Target, a thioredoxin family protein: MIKVSVIESIKNLIQDNKLVLLYIYSRQCSVCHALLPKIKFLLKKYPEIKLKVISIDDCTEVAGEFSIFTVPTVMLYINGKEYIRRARFISIEELDKSIERYYKIMFG

Starting binder: PTEEEAKAEIKKLFKELQGYIDANDLDRAIDTSAKIRKLLKEYVDDPELKKQAEGFIDILAEMLQ

Co-folded model of the target and the binder:
């Protein structure tokens, strides 16, 4: 059996899918817990986006590997490359506007 | 359209797309790219045209960034 680290699993997801949104949180972050359901609701508009929710508490290496300085952090990957990064004070409205333009490029 | 008519339209649209990119008209470029992908999805199974269309997606995403 080949075991895949948490980091490698995330990188594979990013490489294997056209659109991936990473949501990075910590368990003690109450703002993160309140925001996640709003992210999930937003993504109903974007069915081709694969959501990956990651707790920094489960794998501390995520912070170094993805340059996470605060939570929550949201990142959109398109064909393996990062195009959106929002952190700390995340506006759902502004995130939606950014995602919409990239989504139109990918899916029209 | 027939597959051949759709291929001809796609090739025309690639030229228009490049023109909009050169003019930095991102909105028209995005709309044109979407027309190309729709034709490729519905009427044309051509790997080279699909590869060319994918190349423009990368360009457009970089322009938006």
């Amino acid at each position: 059996m080949i075991k895949v680290s948490v980091i490698e699993s995330i990188k594979n997801l990013i490489q294997d899918n056209k659109l991936v949104l990473l949501y990075i949180y910590s368990r003690q972050c109450s703002v993160c817990h309140a925001l996640l359901p709003k992210i999930k609701f937003l993504l109903k508009k974007y069915p081709e986006i694969k959501l990956k929710v990651i707790s920094i508490d489960d794998c501390t290496e995520v912070a170094g590997e993805f340059s996470i300085f605060t939570v929550p952090t949201v990142m959109l990957y398109i064909n393996g490359k990062e195009y959106i990064r929002r952190a700390r004070f995340i506006s759902i409205e502004e995130l939606d506007k950014s995602i919409e333009r990239y989504y139109k490029i990918m899916f029209g | 359209p027939t597959e051949e008519e759709a291929k001809a339209e796609i090739k025309k649209l690639f030229k228009e797309l490049q023109g909009y990119i050169d003019a930095n008209d991102l909105d028209r470029a995005i709309d044109t790219s979407a027309k190309i992908r729709k034709l490729l999805k519905e009427y044309v199974d051509d790997p080279e045209l699909k590869k060319q269309a994918e190349g423009f997606i990368d360009i457009l995403a970089e322009m938006l960034q």

All structures here were modeled, and every effect on binding is a prediction rather than a measurement.

## Trial 1: L60V

L60, in the binder's third helix, rested against target I105. With L60V in place, predicted binding fell sharply, and the starting sequence remained the working design. The variant could not be placed on the target with confidence, so it had no new contacts to inspect. Valine is shorter than leucine and branches closer to the backbone, which may have cost it both reach and helix stability.

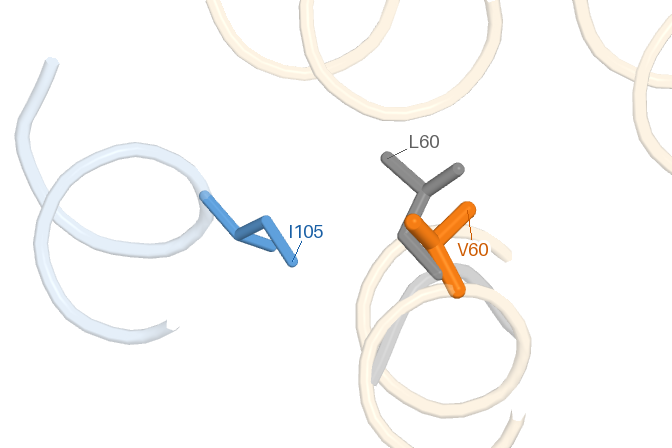
L60V beside target I105, with the old side chain in gray, the new one in orange and the target residue in blue. Only one of the repeated predictions is pictured each time, with dashes for its possible hydrogen bonds; the text counts only contacts that most of the models share.

## Trial 2: A61T

Binder A61, also in helix 3, lay against the rings of target Y83 and Y102. Judging by the prediction, A61T was a non-event for binding, and it was not kept. Threonine held on to target Y83 but no longer packed against Y102. Its small gain in bulk apparently brought no useful new contact.

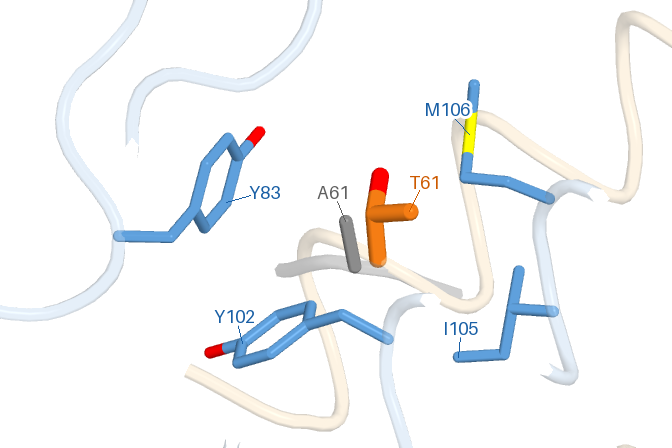
A61T with target Y83, Y102, I105 and M106.

## Trial 3: L64K

Near the end of helix 3, binder L64 touched target R101, Y102 and I105. What happened to predicted binding with L64K was that it dropped steeply, so the working design was unchanged. No reliable bound arrangement emerged. A likely reason is that lysine brought a positive charge close to target R101 and into otherwise largely nonpolar surroundings.

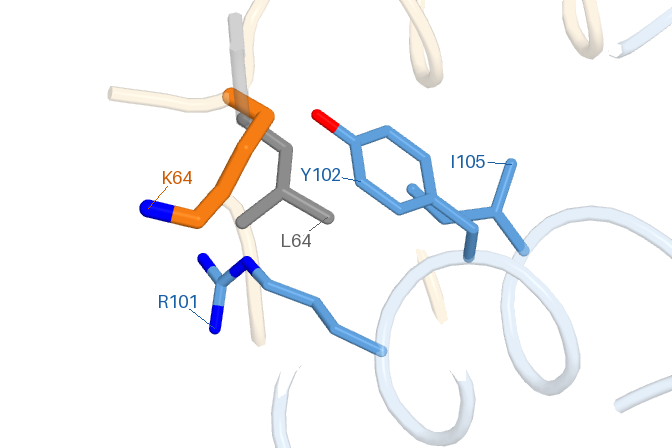
L64K with target R101, Y102 and I105.

## Trial 4: D58Q

Binder D58, in helix 3, only grazed target N79 and Y83. Under D58Q, computed affinity for the target held steady, and aspartate stayed. Glutamine reached far enough to form a hydrogen bond with target Y83. Such a bond can merely replace one to water, which may be why it brought no clear benefit.

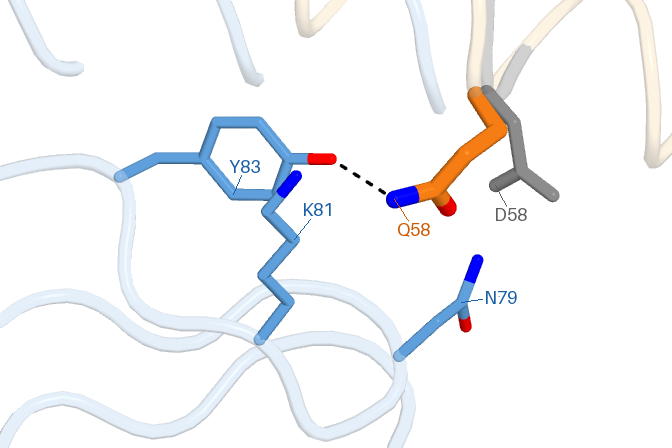
D58Q with target N79, K81 and Y83.

## Trial 5: I30P

In helix 2, binder I30 packed against target K104 and I105. What I30P did, basically, was reduce predicted binding, and it was set aside. The modeling left the binder's position on the target uncertain. Proline lacks the backbone hydrogen that helical bonding needs, so it probably disturbed the helix as well as removing isoleucine's packing surface.

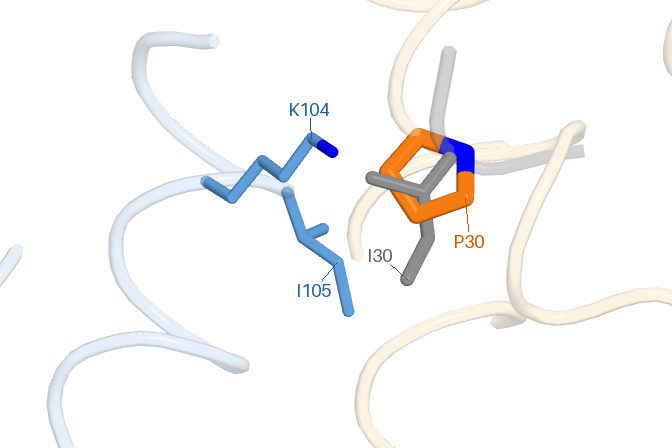
I30P with target K104 and I105.

## Trial 6: A61G

The methyl group of binder A61 sat against target Y83 and Y102. With A61G in place, modeled binding fell a long way, and the working design kept alanine. No dependable model of the complex was obtained. Glycine offers no side chain to the tyrosines and makes a helix more flexible, and either effect could have contributed.

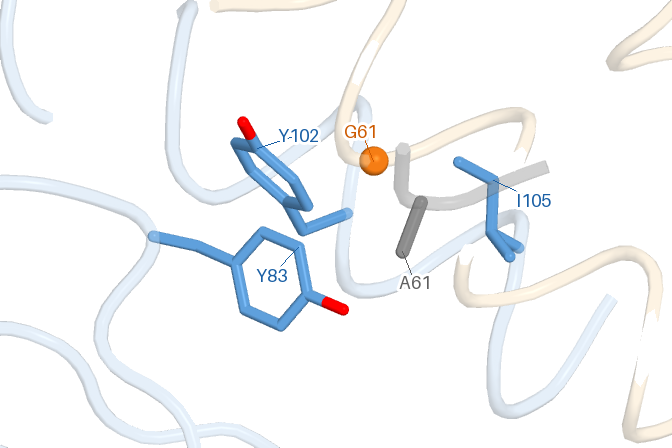
A61G with target Y83, Y102 and I105.

## Trial 7: D58H

This trial put histidine in place of binder D58, which made only glancing contact with target N79 and Y83. As modeled, D58H made little difference to binding and was not carried forward. Histidine packed against target K81 and Y83 and formed a hydrogen bond with the tyrosine. As with glutamine, added contact brought no clear gain, suggesting that this position contributed little.

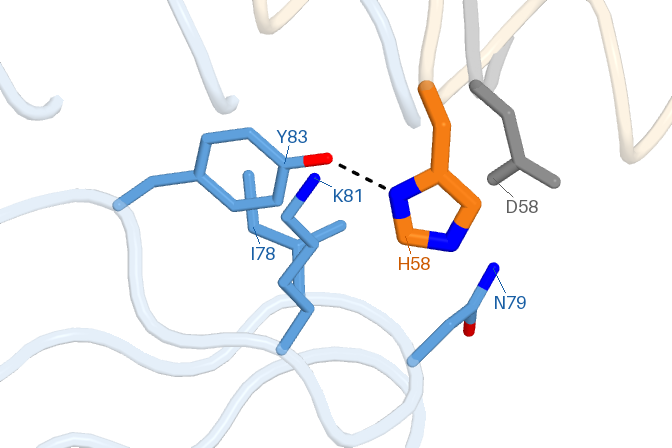
D58H with target I78, N79, K81 and Y83.

## Trial 8: A34S

Binder A34, in helix 2, just brushed G108, the target's last residue. Predicted binding stayed put with A34S, and alanine was retained. Serine made only faint contact with target K104 and G108. It was probably small enough to fit in the same space, while its hydroxyl found no steady partner on the target.

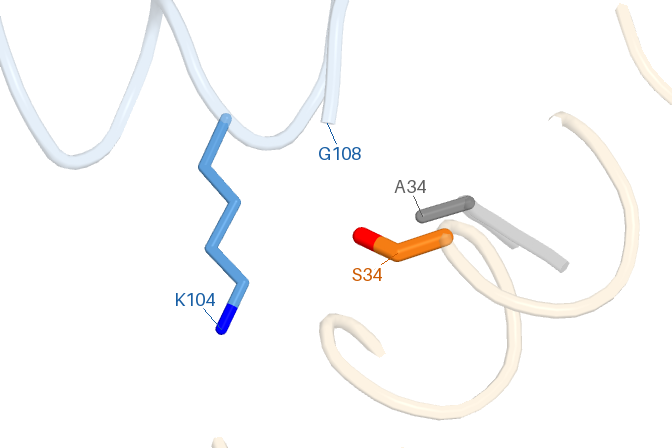
A34S with target K104 and G108.

## Trial 9: L64N

Asparagine replaced binder L64, which had leaned on target R101, Y102 and I105. Under L64N, predicted affinity went up greatly, and this variant became the working design. Asparagine kept those packing contacts and added a hydrogen bond to target R101, while binder R37 lost its bond to the backbone of target K104. A smaller, uncharged side chain may have suited this spot better than leucine or lysine. The trial could not separate the effect of size from that of the new bond.

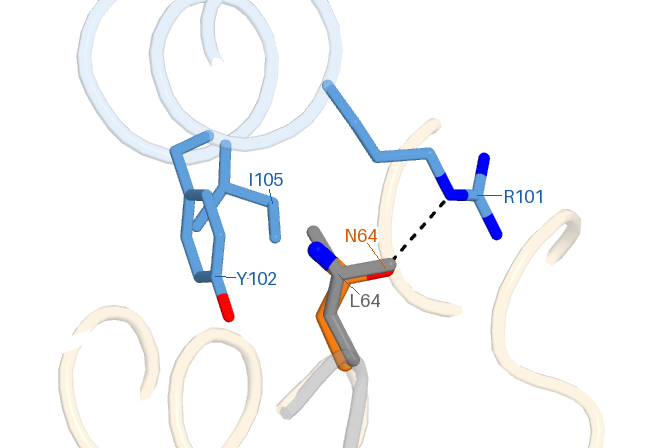
L64N with target R101, Y102 and I105.

## Trial 10: L60I

Binder L60 still lay against target I105. Going by the prediction, L60I was a loss for binding, so leucine stayed. Isoleucine also packed against target I105, but binder I57 lost its contact with target M106. Isoleucine and valine both branch at the first side-chain carbon, so their results together suggest that leucine's shape mattered here, beyond its nonpolar character.

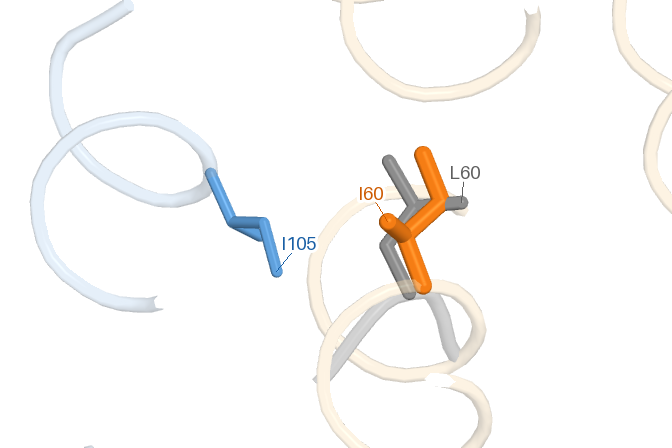
L60I with target I105.

## Trial 11: A34Q

Binder A34 had only a light touch on target G108. What happened to computed binding with A34Q was that it went down, and the replacement was dropped. Glutamine packed against target K104 and G108, and binder R37 regained its hydrogen bond to the backbone of target K104. These added contacts did not explain the loss. Since serine was tolerated, the position may simply have favored small residues.

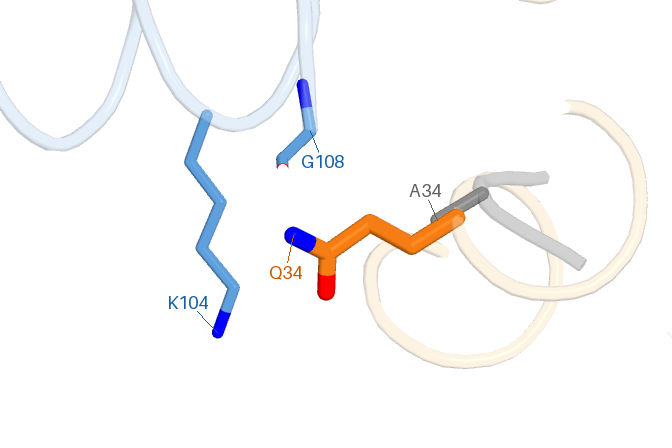
A34Q with target K104 and G108.

## Trial 12: A61L

Binder A61 reached target Y83 and Y102. What A61L did, in short, was boost predicted binding, and it joined L64N in the working design. Leucine touched both tyrosines and extended to target I78, I105 and M106. Elsewhere, binder I57 stopped packing against target M106, binder D58 lost a hydrogen bond to target N79, and binder E62 stopped packing against target Y83.

Filling this nonpolar hollow probably outweighed those losses. That reading fits the other variants, since glycine offered nothing to fill it and threonine reached no new partner.

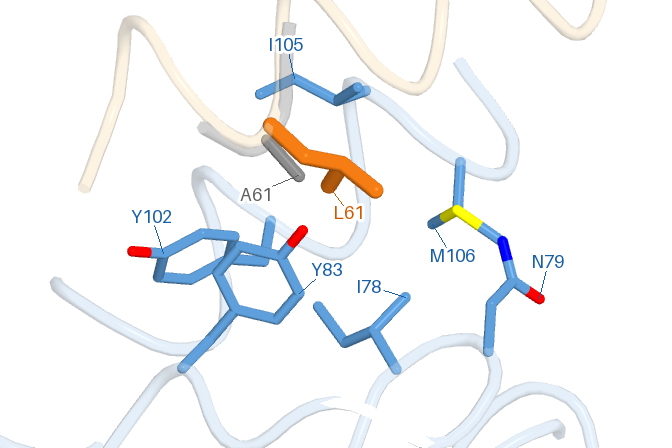
A61L with target I78, N79, Y83, Y102, I105 and M106.

## Trial 13: N64A

Binder N64 formed a hydrogen bond with target R101 and lay against Y102 and I105. With N64A in place, modeled binding stayed level, and asparagine was kept. Alanine packed against target R101 and Y102, and its backbone formed a hydrogen bond with that tyrosine. Binder L26 also settled against target R101.

Asparagine's side-chain bond therefore looked dispensable in this design. Its advantage over leucine may have come largely from reduced bulk, although alanine's new contacts could also have compensated.

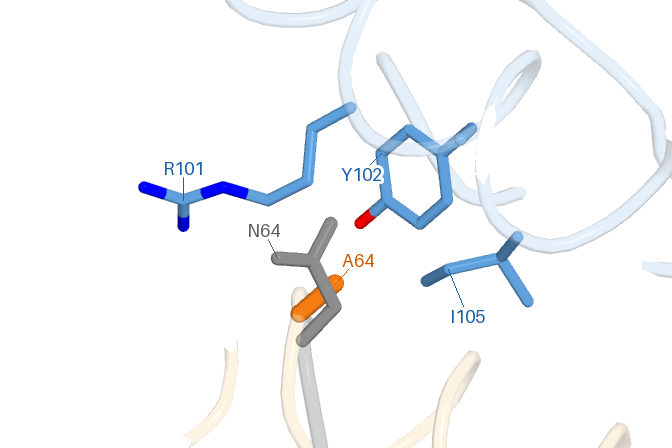
N64A with target R101, Y102 and I105.

## Trial 14: K41R

Binder K41, in helix 2, had no consistent contact with the target. By the computed result, K41R was neither a gain nor a loss for binding, and lysine remained. Arginine just reached target F107. Exchanging one positive side chain for another at the margin of the interface probably changed too little to matter.

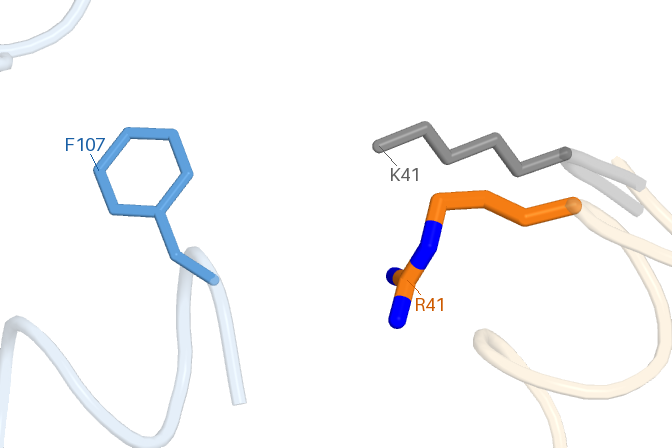
K41R with target F107.

## Trial 15: L26V

Binder L26, in helix 2, skimmed target R101. With L26V, predicted binding stayed about where it was, and the working design kept leucine. Valine touched target R101 just as lightly, while binder N64 gained packing against that arginine. With so little contact at position 26, the shorter side chain apparently had little to lose.

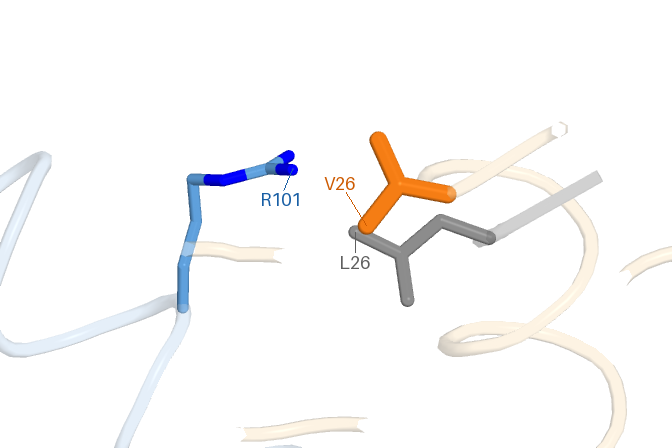
L26V with target R101.

## Trial 16: R37L

In helix 2, binder R37 donated a hydrogen bond to the backbone of target I105 and rested on F107. Under R37L, modeled affinity went up, and the replacement entered the working design alongside A61L and L64N. Leucine kept the contact with target F107 but gave up the hydrogen bond. The contacts alone did not account for the gain. Possibly the bond had not repaid the cost of pinning down a long, charged side chain and partly shielding it from water.

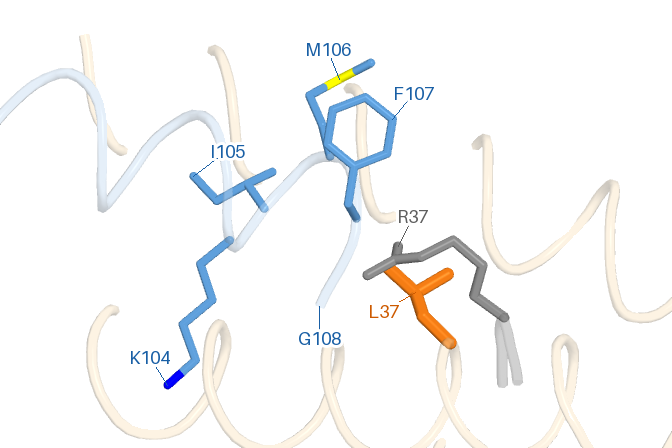
R37L with target K104, I105, M106, F107 and G108.

## Trial 17: I57A

By this point, binder I57 in helix 3 made only marginal contact with target I105 and M106. What I57A did, essentially, was leave predicted binding as it was, and it was not adopted. Alanine still grazed target I105, and binder L37 picked up packing against target G108. Bulk at position 57 seemed unnecessary, perhaps because binder L61 already covered the same target residues.

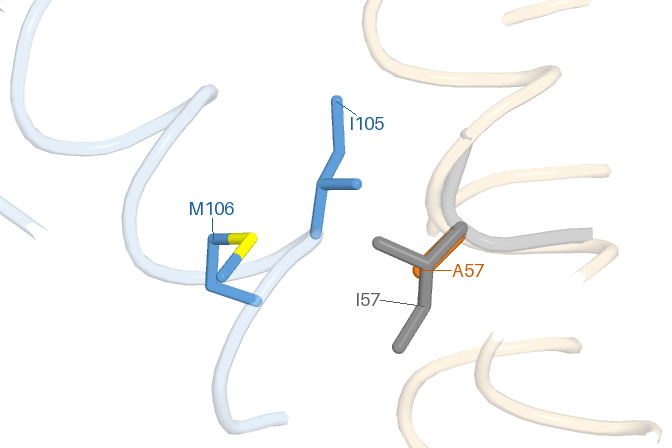
I57A with target I105 and M106.

## Trial 18: L37Q

Binder L37 lay against target F107. With L37Q in place, computed binding stayed level, so leucine was retained. Glutamine packed against target F107 and formed a hydrogen bond with the backbone of I105, as arginine had. Because polar glutamine did about as well as leucine, the earlier gain more likely came from removing arginine's charge or length than from adding a nonpolar side chain.

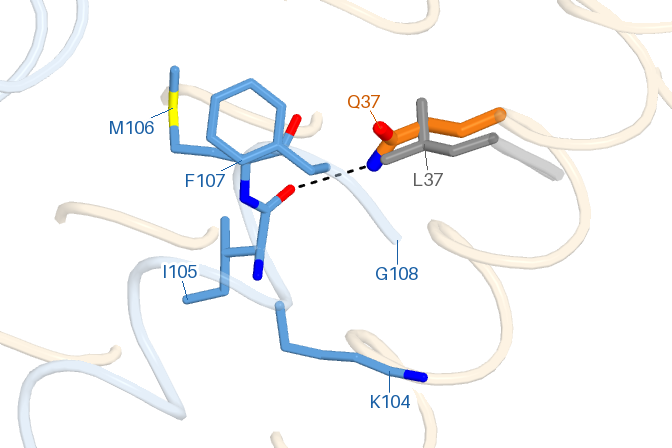
L37Q with target K104, I105, M106, F107 and G108.

## The final design and what the target favored

The best design overall carried R37L+A61L+L64N. It was predicted to bind far better than the starting binder, and its interface was modeled with confidence.

Final binder: PTEEEAKAEIKKLFKELQGYIDANDLDRAIDTSAKILKLLKEYVDDPELKKQAEGFIDILLEMNQ

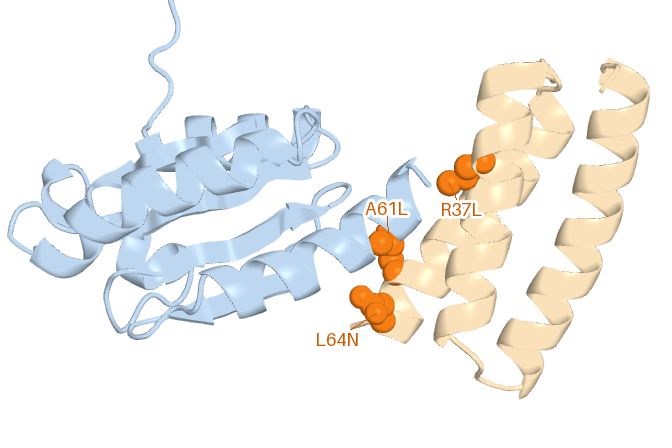
The whole final complex, with the target in pale blue, the binder in pale orange and the side chains of R37L+A61L+L64N as orange spheres.

The predictions favored a nonpolar center, with leucine at binder position 61 reaching target I78, Y83, Y102, I105 and M106. Binder L60 also packed against target I105, and binder I30 against target K104 and I105. Beside this center, they favored a compact, uncharged residue at binder position 64 (asparagine or alanine), a small one at 34 (alanine or serine), and a neutral one at 37 (leucine or glutamine) facing target F107.

Polar contacts surrounded the center. Binder D27, D31 and E62 formed salt bridges with target R101, K104 and K81, respectively, and binder Q65 formed hydrogen bonds with target Y102 and the backbone of E82. These binder residues were never replaced, so their importance was inferred from the structures alone. The replacements tried at binder positions 26, 41, 57 and 58 made little difference, even when they added contacts.

The predictions argued against glycine at binder position 61, proline at 30, valine or isoleucine at 60, lysine or leucine at 64, glutamine at 34 and arginine at 37.